Side-chain swaps in a minibinder against a DUF427 protein

How can a helical binder cover a surface where tryptophan, tyrosine, methionine and proline lie among charged side chains? Burying the greasy groups is favorable, but stripping water from their polar neighbors has a cost. This is the problem posed by a site on a DUF427 domain-containing protein from Nisaea, the target of a 74-residue minibinder.

Target sequence: MFDQVLVARIGDTEIARAAERETLTIEGSVYFPPETVNFELLRESEMRTRCPWRGEALYYDVLDQDRIVTNAAWSYPRPTKKAARIRNFVSFWKEVIVSPL

Starting binder: DRRLEEWRREVAERFYEARFGGPDPGFVARFVRILREARLTDQELAVFAYYLDRSDATTLEEVRRLLRRFLRER

Predicted complex (target, then binder):
Amino acid sequence: MFDQVLVARIGDTEIARAAERETLTIEGSVYFPPETVNFELLRESEMRTRCPWRGEALYYDVLDQDRIVTNAAWSYPRPTKKAARIRNFVSFWKEVIVSPL
Amino acid sequence: DRRLEEWRREVAERFYEARFGGPDPGFVARFVRILREARLTDQELAVFAYYLDRSDATTLEEVRRLLRRFLRER
Repeated sequence: MFDQVLVARIGDTEIARAAERETLTIEGSVYFPPETVNFELLRESEMRTRCPWRGEALYYDVLDQDRIVTNAAWSYPRPTKKAARIRNFVSFWKEVIVSPL
Repeated sequence: DRRLEEWRREVAERFYEARFGGPDPGFVARFVRILREARLTDQELAVFAYYLDRSDATTLEEVRRLLRRFLRER
């Protein structure tokens, strides 16, 4: 069986690509390893949220040519000990679509 | 999930305490039900709570209005 590849895209622009086994899916959100993410397309924003079991989430705007989708990505740079495996993984929502290659 | 339900309660308790200064189990129970019925994921709850904290809402009807807007725009 081939290992499926997941791609995060905004329009025709690829933001991240990883083998599915390298990602984590939590509550329906797919999390990509940081080394698979094109951070040139992300701009850190001021938004922060706090999950009691994962810790503080850091947010990014996603840049697609001449448009900006605010707070369309997030990560946990300093997760709780219980959530250490998610450290720095990046997830996406809004106009960023995750689908198989 | 038991963790998500506990988190809903924490959001409701913090909302009420910040605005009215004391616990109100009846208000909290109604707010928790509103959040549960919206079927928010944990990430959606986190973001909604962020906007809720920065809003001037003080009633459950205002909370429902904010929640409906949030669900349309997510």

Every complex described here is a model, and every binding outcome is predicted from such models rather than measured. Each design is made from, and compared with, the best so far, called the working design.

Binder D42, on helix 3, forms a salt bridge with target R54 and rests against target W53 and the like-charged E27. How is predicted binding affected by D42->Q? It isn't, really, so the starting binder remains the working design. Q42 still touches E27 and hydrogen bonds to R54, but leaves W53. Relief from repulsion may be offset by loss of the salt bridge.

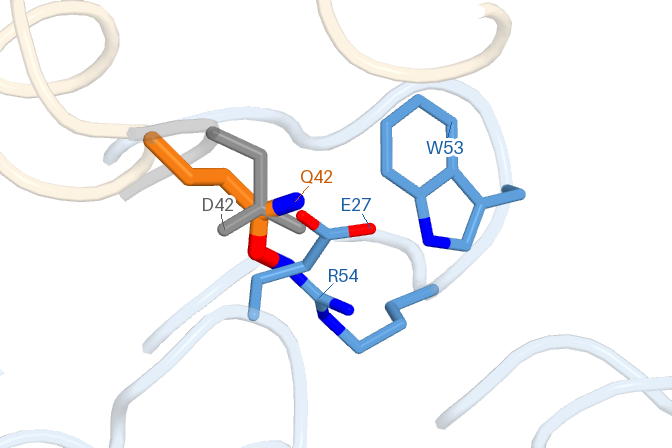
D42->Q, with the old side chain in gray, the new one in orange, and target E27, W53 and R54 in blue. In every panel, a dashed line is a polar contact in that particular model; the text counts only contacts that most of the models share.

On helix 1, binder W7 lies against the target's C51, P52 and W53, while binder E44 grazes target W93. After W7->L + E44->V, does the binder hold the target more or less avidly? Far less avidly, the prediction says, and both swaps are dropped. The model finds no reliable placement for this design. Leucine may be a poor substitute for a broad ring, though either swap could be responsible.

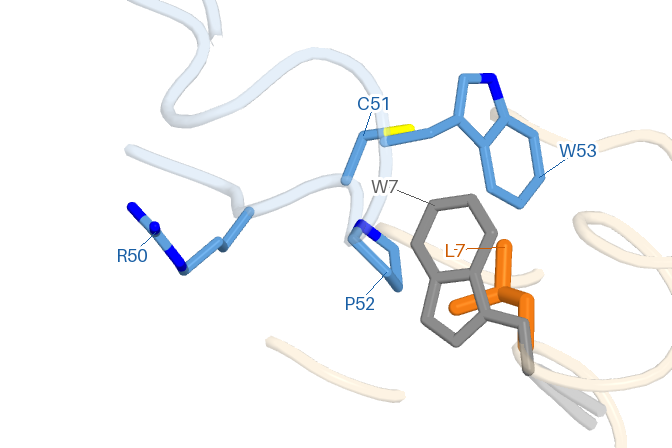
W7->L laid onto the earlier design's pose, beside target R50, C51, P52 and W53.

Binder Y51 only brushes target M47 and N71, whereas W7 covers the target's C51 to W53 stretch. Would the W7->F + Y51->K design outcompete the working design? No, it is predicted to lose, and it is set aside. Its position on the target is uncertain, so contacts cannot show which swap does the harm.

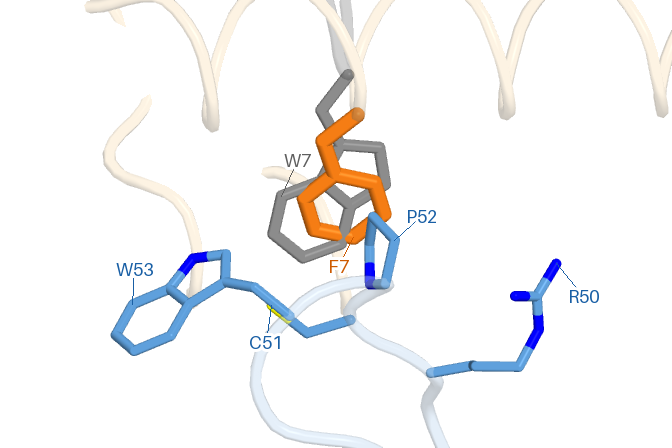
W7->F beside target R50, C51, P52 and W53.

Binder R3 shares target W53 with W7. Is R3->E + W7->Y affinity-enhancing, affinity-reducing or affinity-neutral? Affinity-reducing, as computed, and neither swap is kept. No dependable complex emerges, and the cause could be the reversed charge, the altered ring or both.

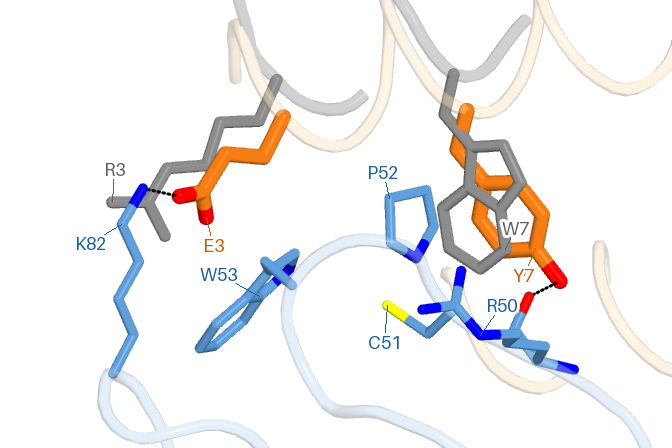
R3->E + W7->Y with target R50, C51, P52, W53 and K82.

Binder V47 nestles among target M47, Y59 and W93, and binder Y50 leans on target M47 and T49. How does V47->I + Y50->T compare with the working design in predicted affinity? It falls far short and is discarded. The binder has no well-defined placement. Isoleucine might crowd a snug space, or threonine might leave M47 uncovered, but the effects cannot be separated.

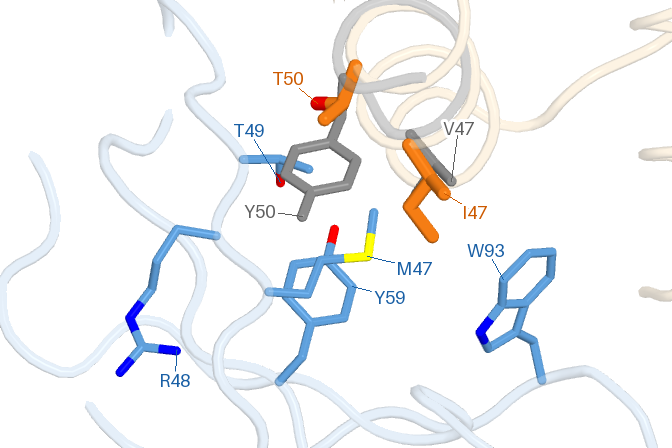
V47->I + Y50->T with target M47, R48, T49, Y59 and W93.

Binder Q43 hydrogen bonds to target Y59, W74 and Y76, and also presses against W74. What does Q43->S do to predicted binding? It weakens it greatly, so Q43 stays. The model cannot settle on a bound arrangement. Serine is also polar, but is probably too short to reach the same aromatic residues.

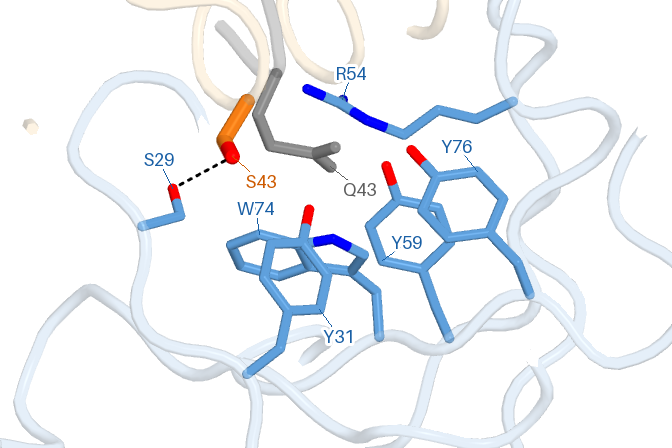
Q43->S with target residues including Y59, W74 and Y76.

Binder D53 has no lasting contact with the target, unlike W7 on target C51, P52 and W53. After W7->F + D53->E, is binding more or less avid? More avid, according to the model, and this becomes the working design. F7 sits on C51 and P52, E53 still has no steady partner, and binder D42 gains a backbone hydrogen bond to target E27. The smaller ring may suit this patch, but it lost when paired with Y51->K, and neither of the present swaps is tested alone.

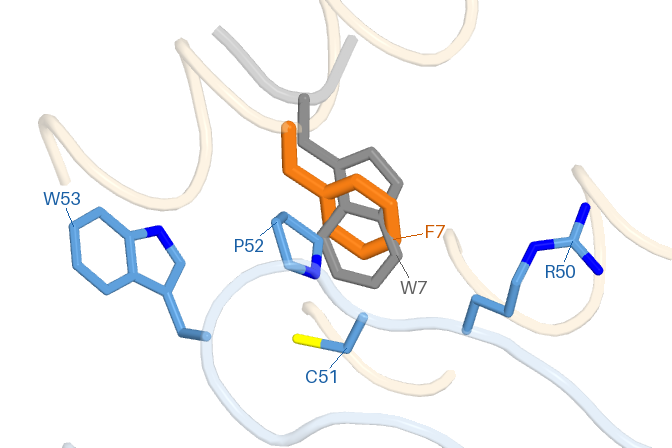
W7->F near target R50, C51, P52 and W53.

Binder Y50 lays its ring on target M47 and T49. Would a Y50->H design outcompete the working design? Plausibly not; they are predicted to be evenly matched, and Y50 is retained. H50 keeps both contacts and adds a hydrogen bond to the backbone of target R48. Another flat ring seems able to do the same job, with no evident profit from the extra bond.

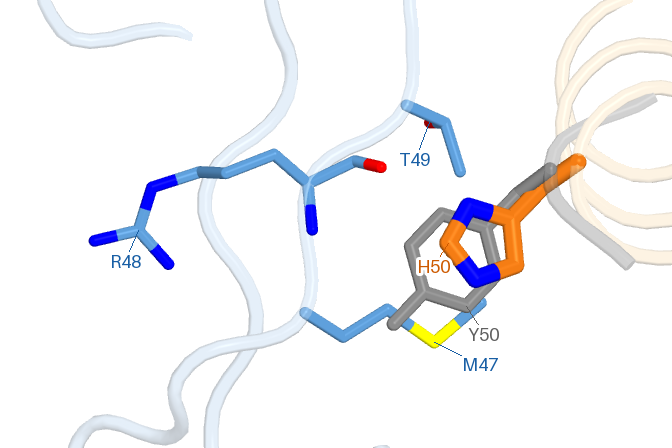
Y50->H beside target M47, R48 and T49.

Y50->E replaces that same binder ring, on target M47 and T49, with a flexible acid. Does it enhance affinity, reduce it or leave it alone? It sharply reduces predicted affinity and is not adopted. There is no trustworthy complex to inspect, but since histidine is tolerated, the likely costs are the lost ring and a charge beside the greasy methionine.

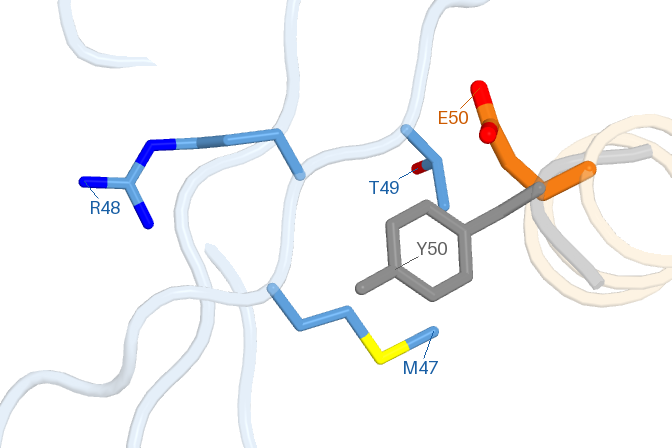
Y50->E beside target M47, R48 and T49.

In the working design, binder D42 still pairs with target R54 while touching the acidic target E27. How does D42->A compare in affinity? It is predicted to outperform the working design by a wide margin, and takes its place. A42 gives up the salt bridge, keeps the backbone hydrogen bond to E27 and meets target W53, while binder T41 settles against E27. Glutamine also removed the charge, in the starting binder, without benefit, so being small and nonpolar probably matters here.

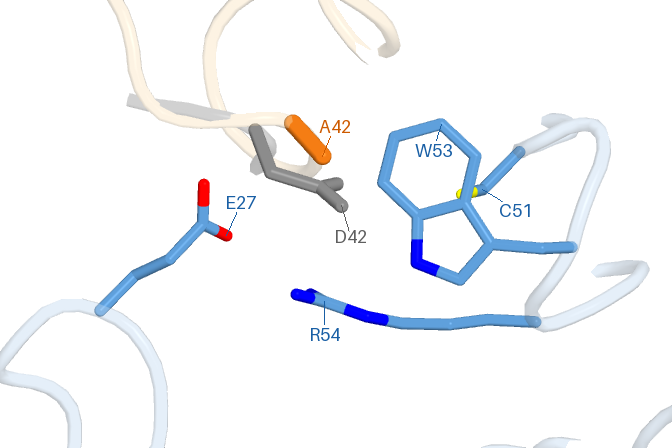
D42->A with target E27, C51, W53 and R54.

Binder L4 now contacts target W53, and binder E44 rests on target W93. How is modelled binding affected by L4->R + E44->D? Very negatively, and the pair is dropped. R4 trades W53 for a salt bridge with target E27, and the shorter D44 hardly reaches W93. Binder Q43 also loses W93, and binder V47 loses target Y59. A salt bridge apparently cannot repay so much lost packing, though neither swap can be blamed alone.

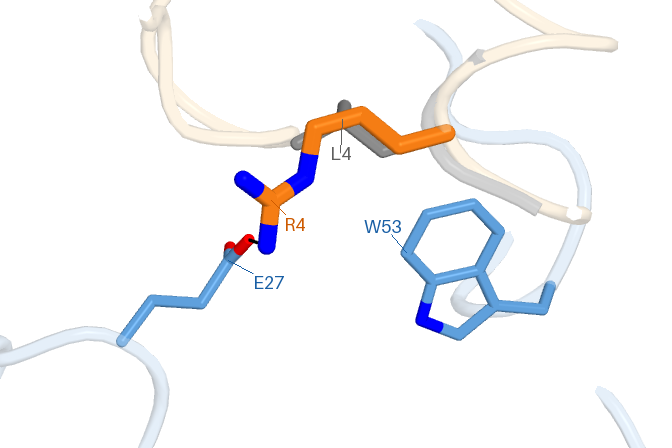
L4->R with target E27 and W53.

Binder A18, on helix 1, makes no consistent contact with the target. After A18->R, does the binder bind more or less avidly? Apparently neither; predicted binding looks unchanged, and A18 stays. R18 finds no regular partner either, presumably because the position lies outside the interface.

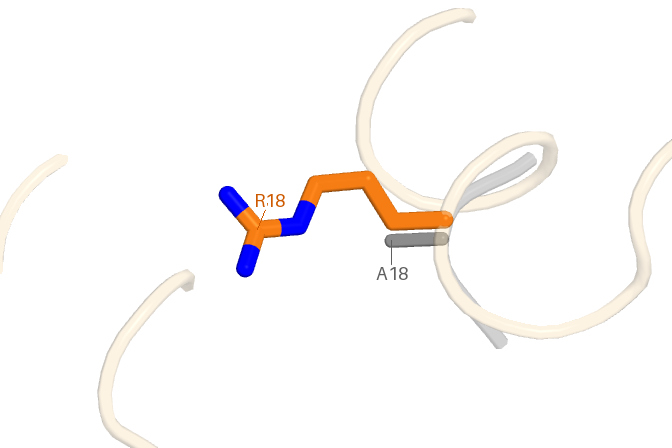
A18->R, with no target residue close enough to be drawn.

Binder A46 lightly touches target T49 and R50. Would an A46->D design outcompete the working design? No, it is expected to lose heavily, so alanine is kept. The model offers no convincing bound position. Despite the nearby target arginine, there may be too little room or water here for a carboxylate.

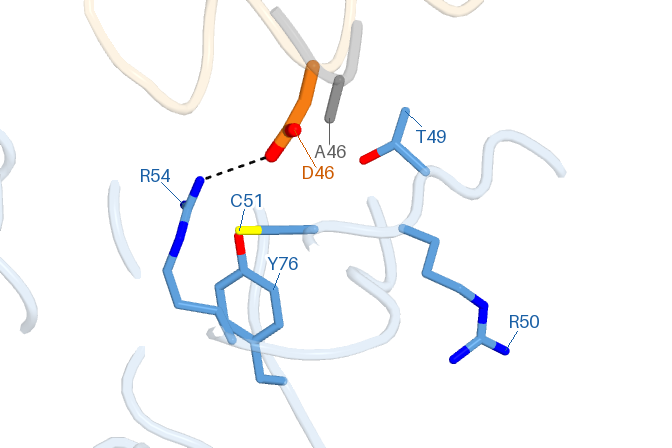
A46->D with target T49, R50, C51, R54 and Y76.

V47->T puts a hydroxyl in place of a methyl where the binder meets target M47, Y59 and W93. Is it affinity-enhancing, affinity-reducing or affinity-neutral? Strongly affinity-reducing in the prediction, and V47 remains. T47 still touches M47 and W93 and hydrogen bonds to Y59, while binder Q43 gains hydrogen bonds to target W74 and Y76 but leaves W93. Since the shape hardly changes, the likely penalty is burying a polar group in a greasy spot.

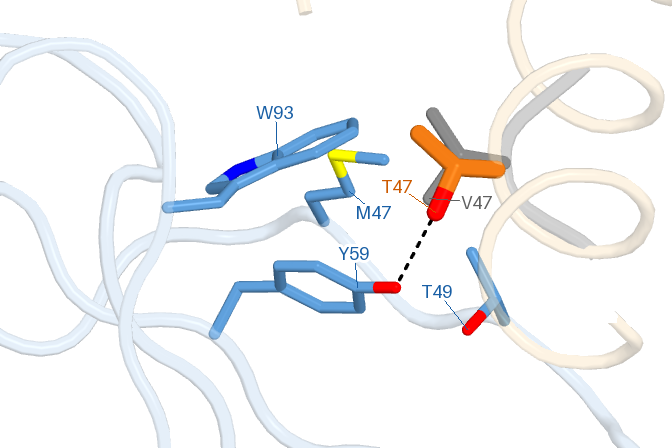
V47->T among target M47, T49, Y59 and W93.

Binder F7 spans target C51, P52 and W53 in the working design. How does F7->Y compare in predicted affinity? It falls far short, and F7 is retained. Y7 keeps those contacts and adds a hydrogen bond to the backbone of target R50, so the contacts do not explain the loss. Taking water away from the hydroxyl may cost more than the bond returns.

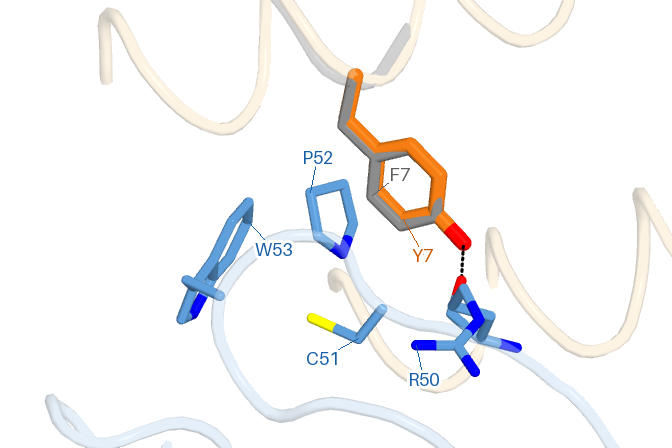
F7->Y beside target R50, C51, P52 and W53.

Binder F7 covers target C51, P52 and W53, and binder Y50 covers target M47 and T49. What happens to computed binding with F7->V + Y50->L? It drops steeply, and the working design stands. The binder can no longer be placed with any certainty. Both replacements are hydrophobic, which suggests that ring shape or size matters in at least one position.

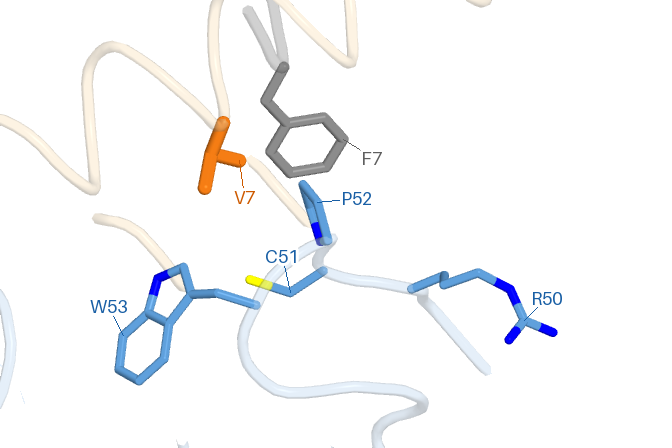
F7->V beside target R50, C51, P52 and W53.

The best design overall carries W7->F + D42->A + D53->E. It is predicted to bind far better than the starting binder, and its interface is modelled with confidence.

Final binder: DRRLEEFRREVAERFYEARFGGPDPGFVARFVRILREARLTAQELAVFAYYLERSDATTLEEVRRLLRRFLRER

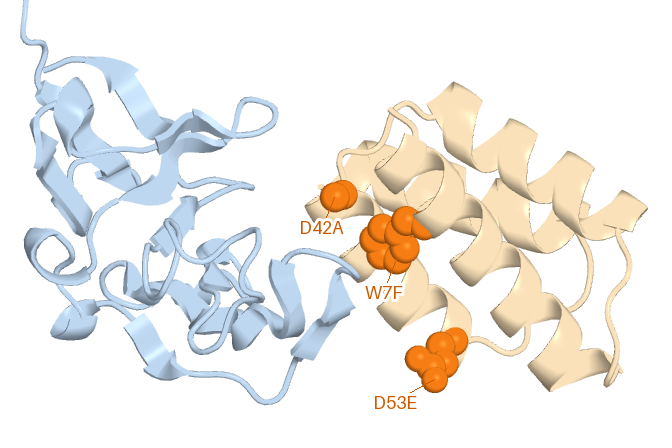
The whole final complex, with the target in pale blue, the binder in pale orange and the side chains that differ from the start as orange spheres.

The predictions favor a binder that meets this target mainly through close, nonpolar packing. On binder helix 1, they favor phenylalanine at position 7 against target C51, P52 and W53, with R3 and L4 also on W53. On helix 3, they favor small alanines at 42 and 46, the reach of glutamine at 43 toward target W74 and W93, and valine at 47 among target M47, Y59 and W93. Position 50 is best served by a ring, tyrosine or histidine, over target M47 and T49. Binder T41, E44 and Y51 complete the interface, though their individual worth is untested.

The predictions disfavor serine at binder position 43, an acid at 46 or 50, and an added hydroxyl at 7 or 47. At this site, a new hydrogen bond or salt bridge is not in itself a reason to expect tighter binding.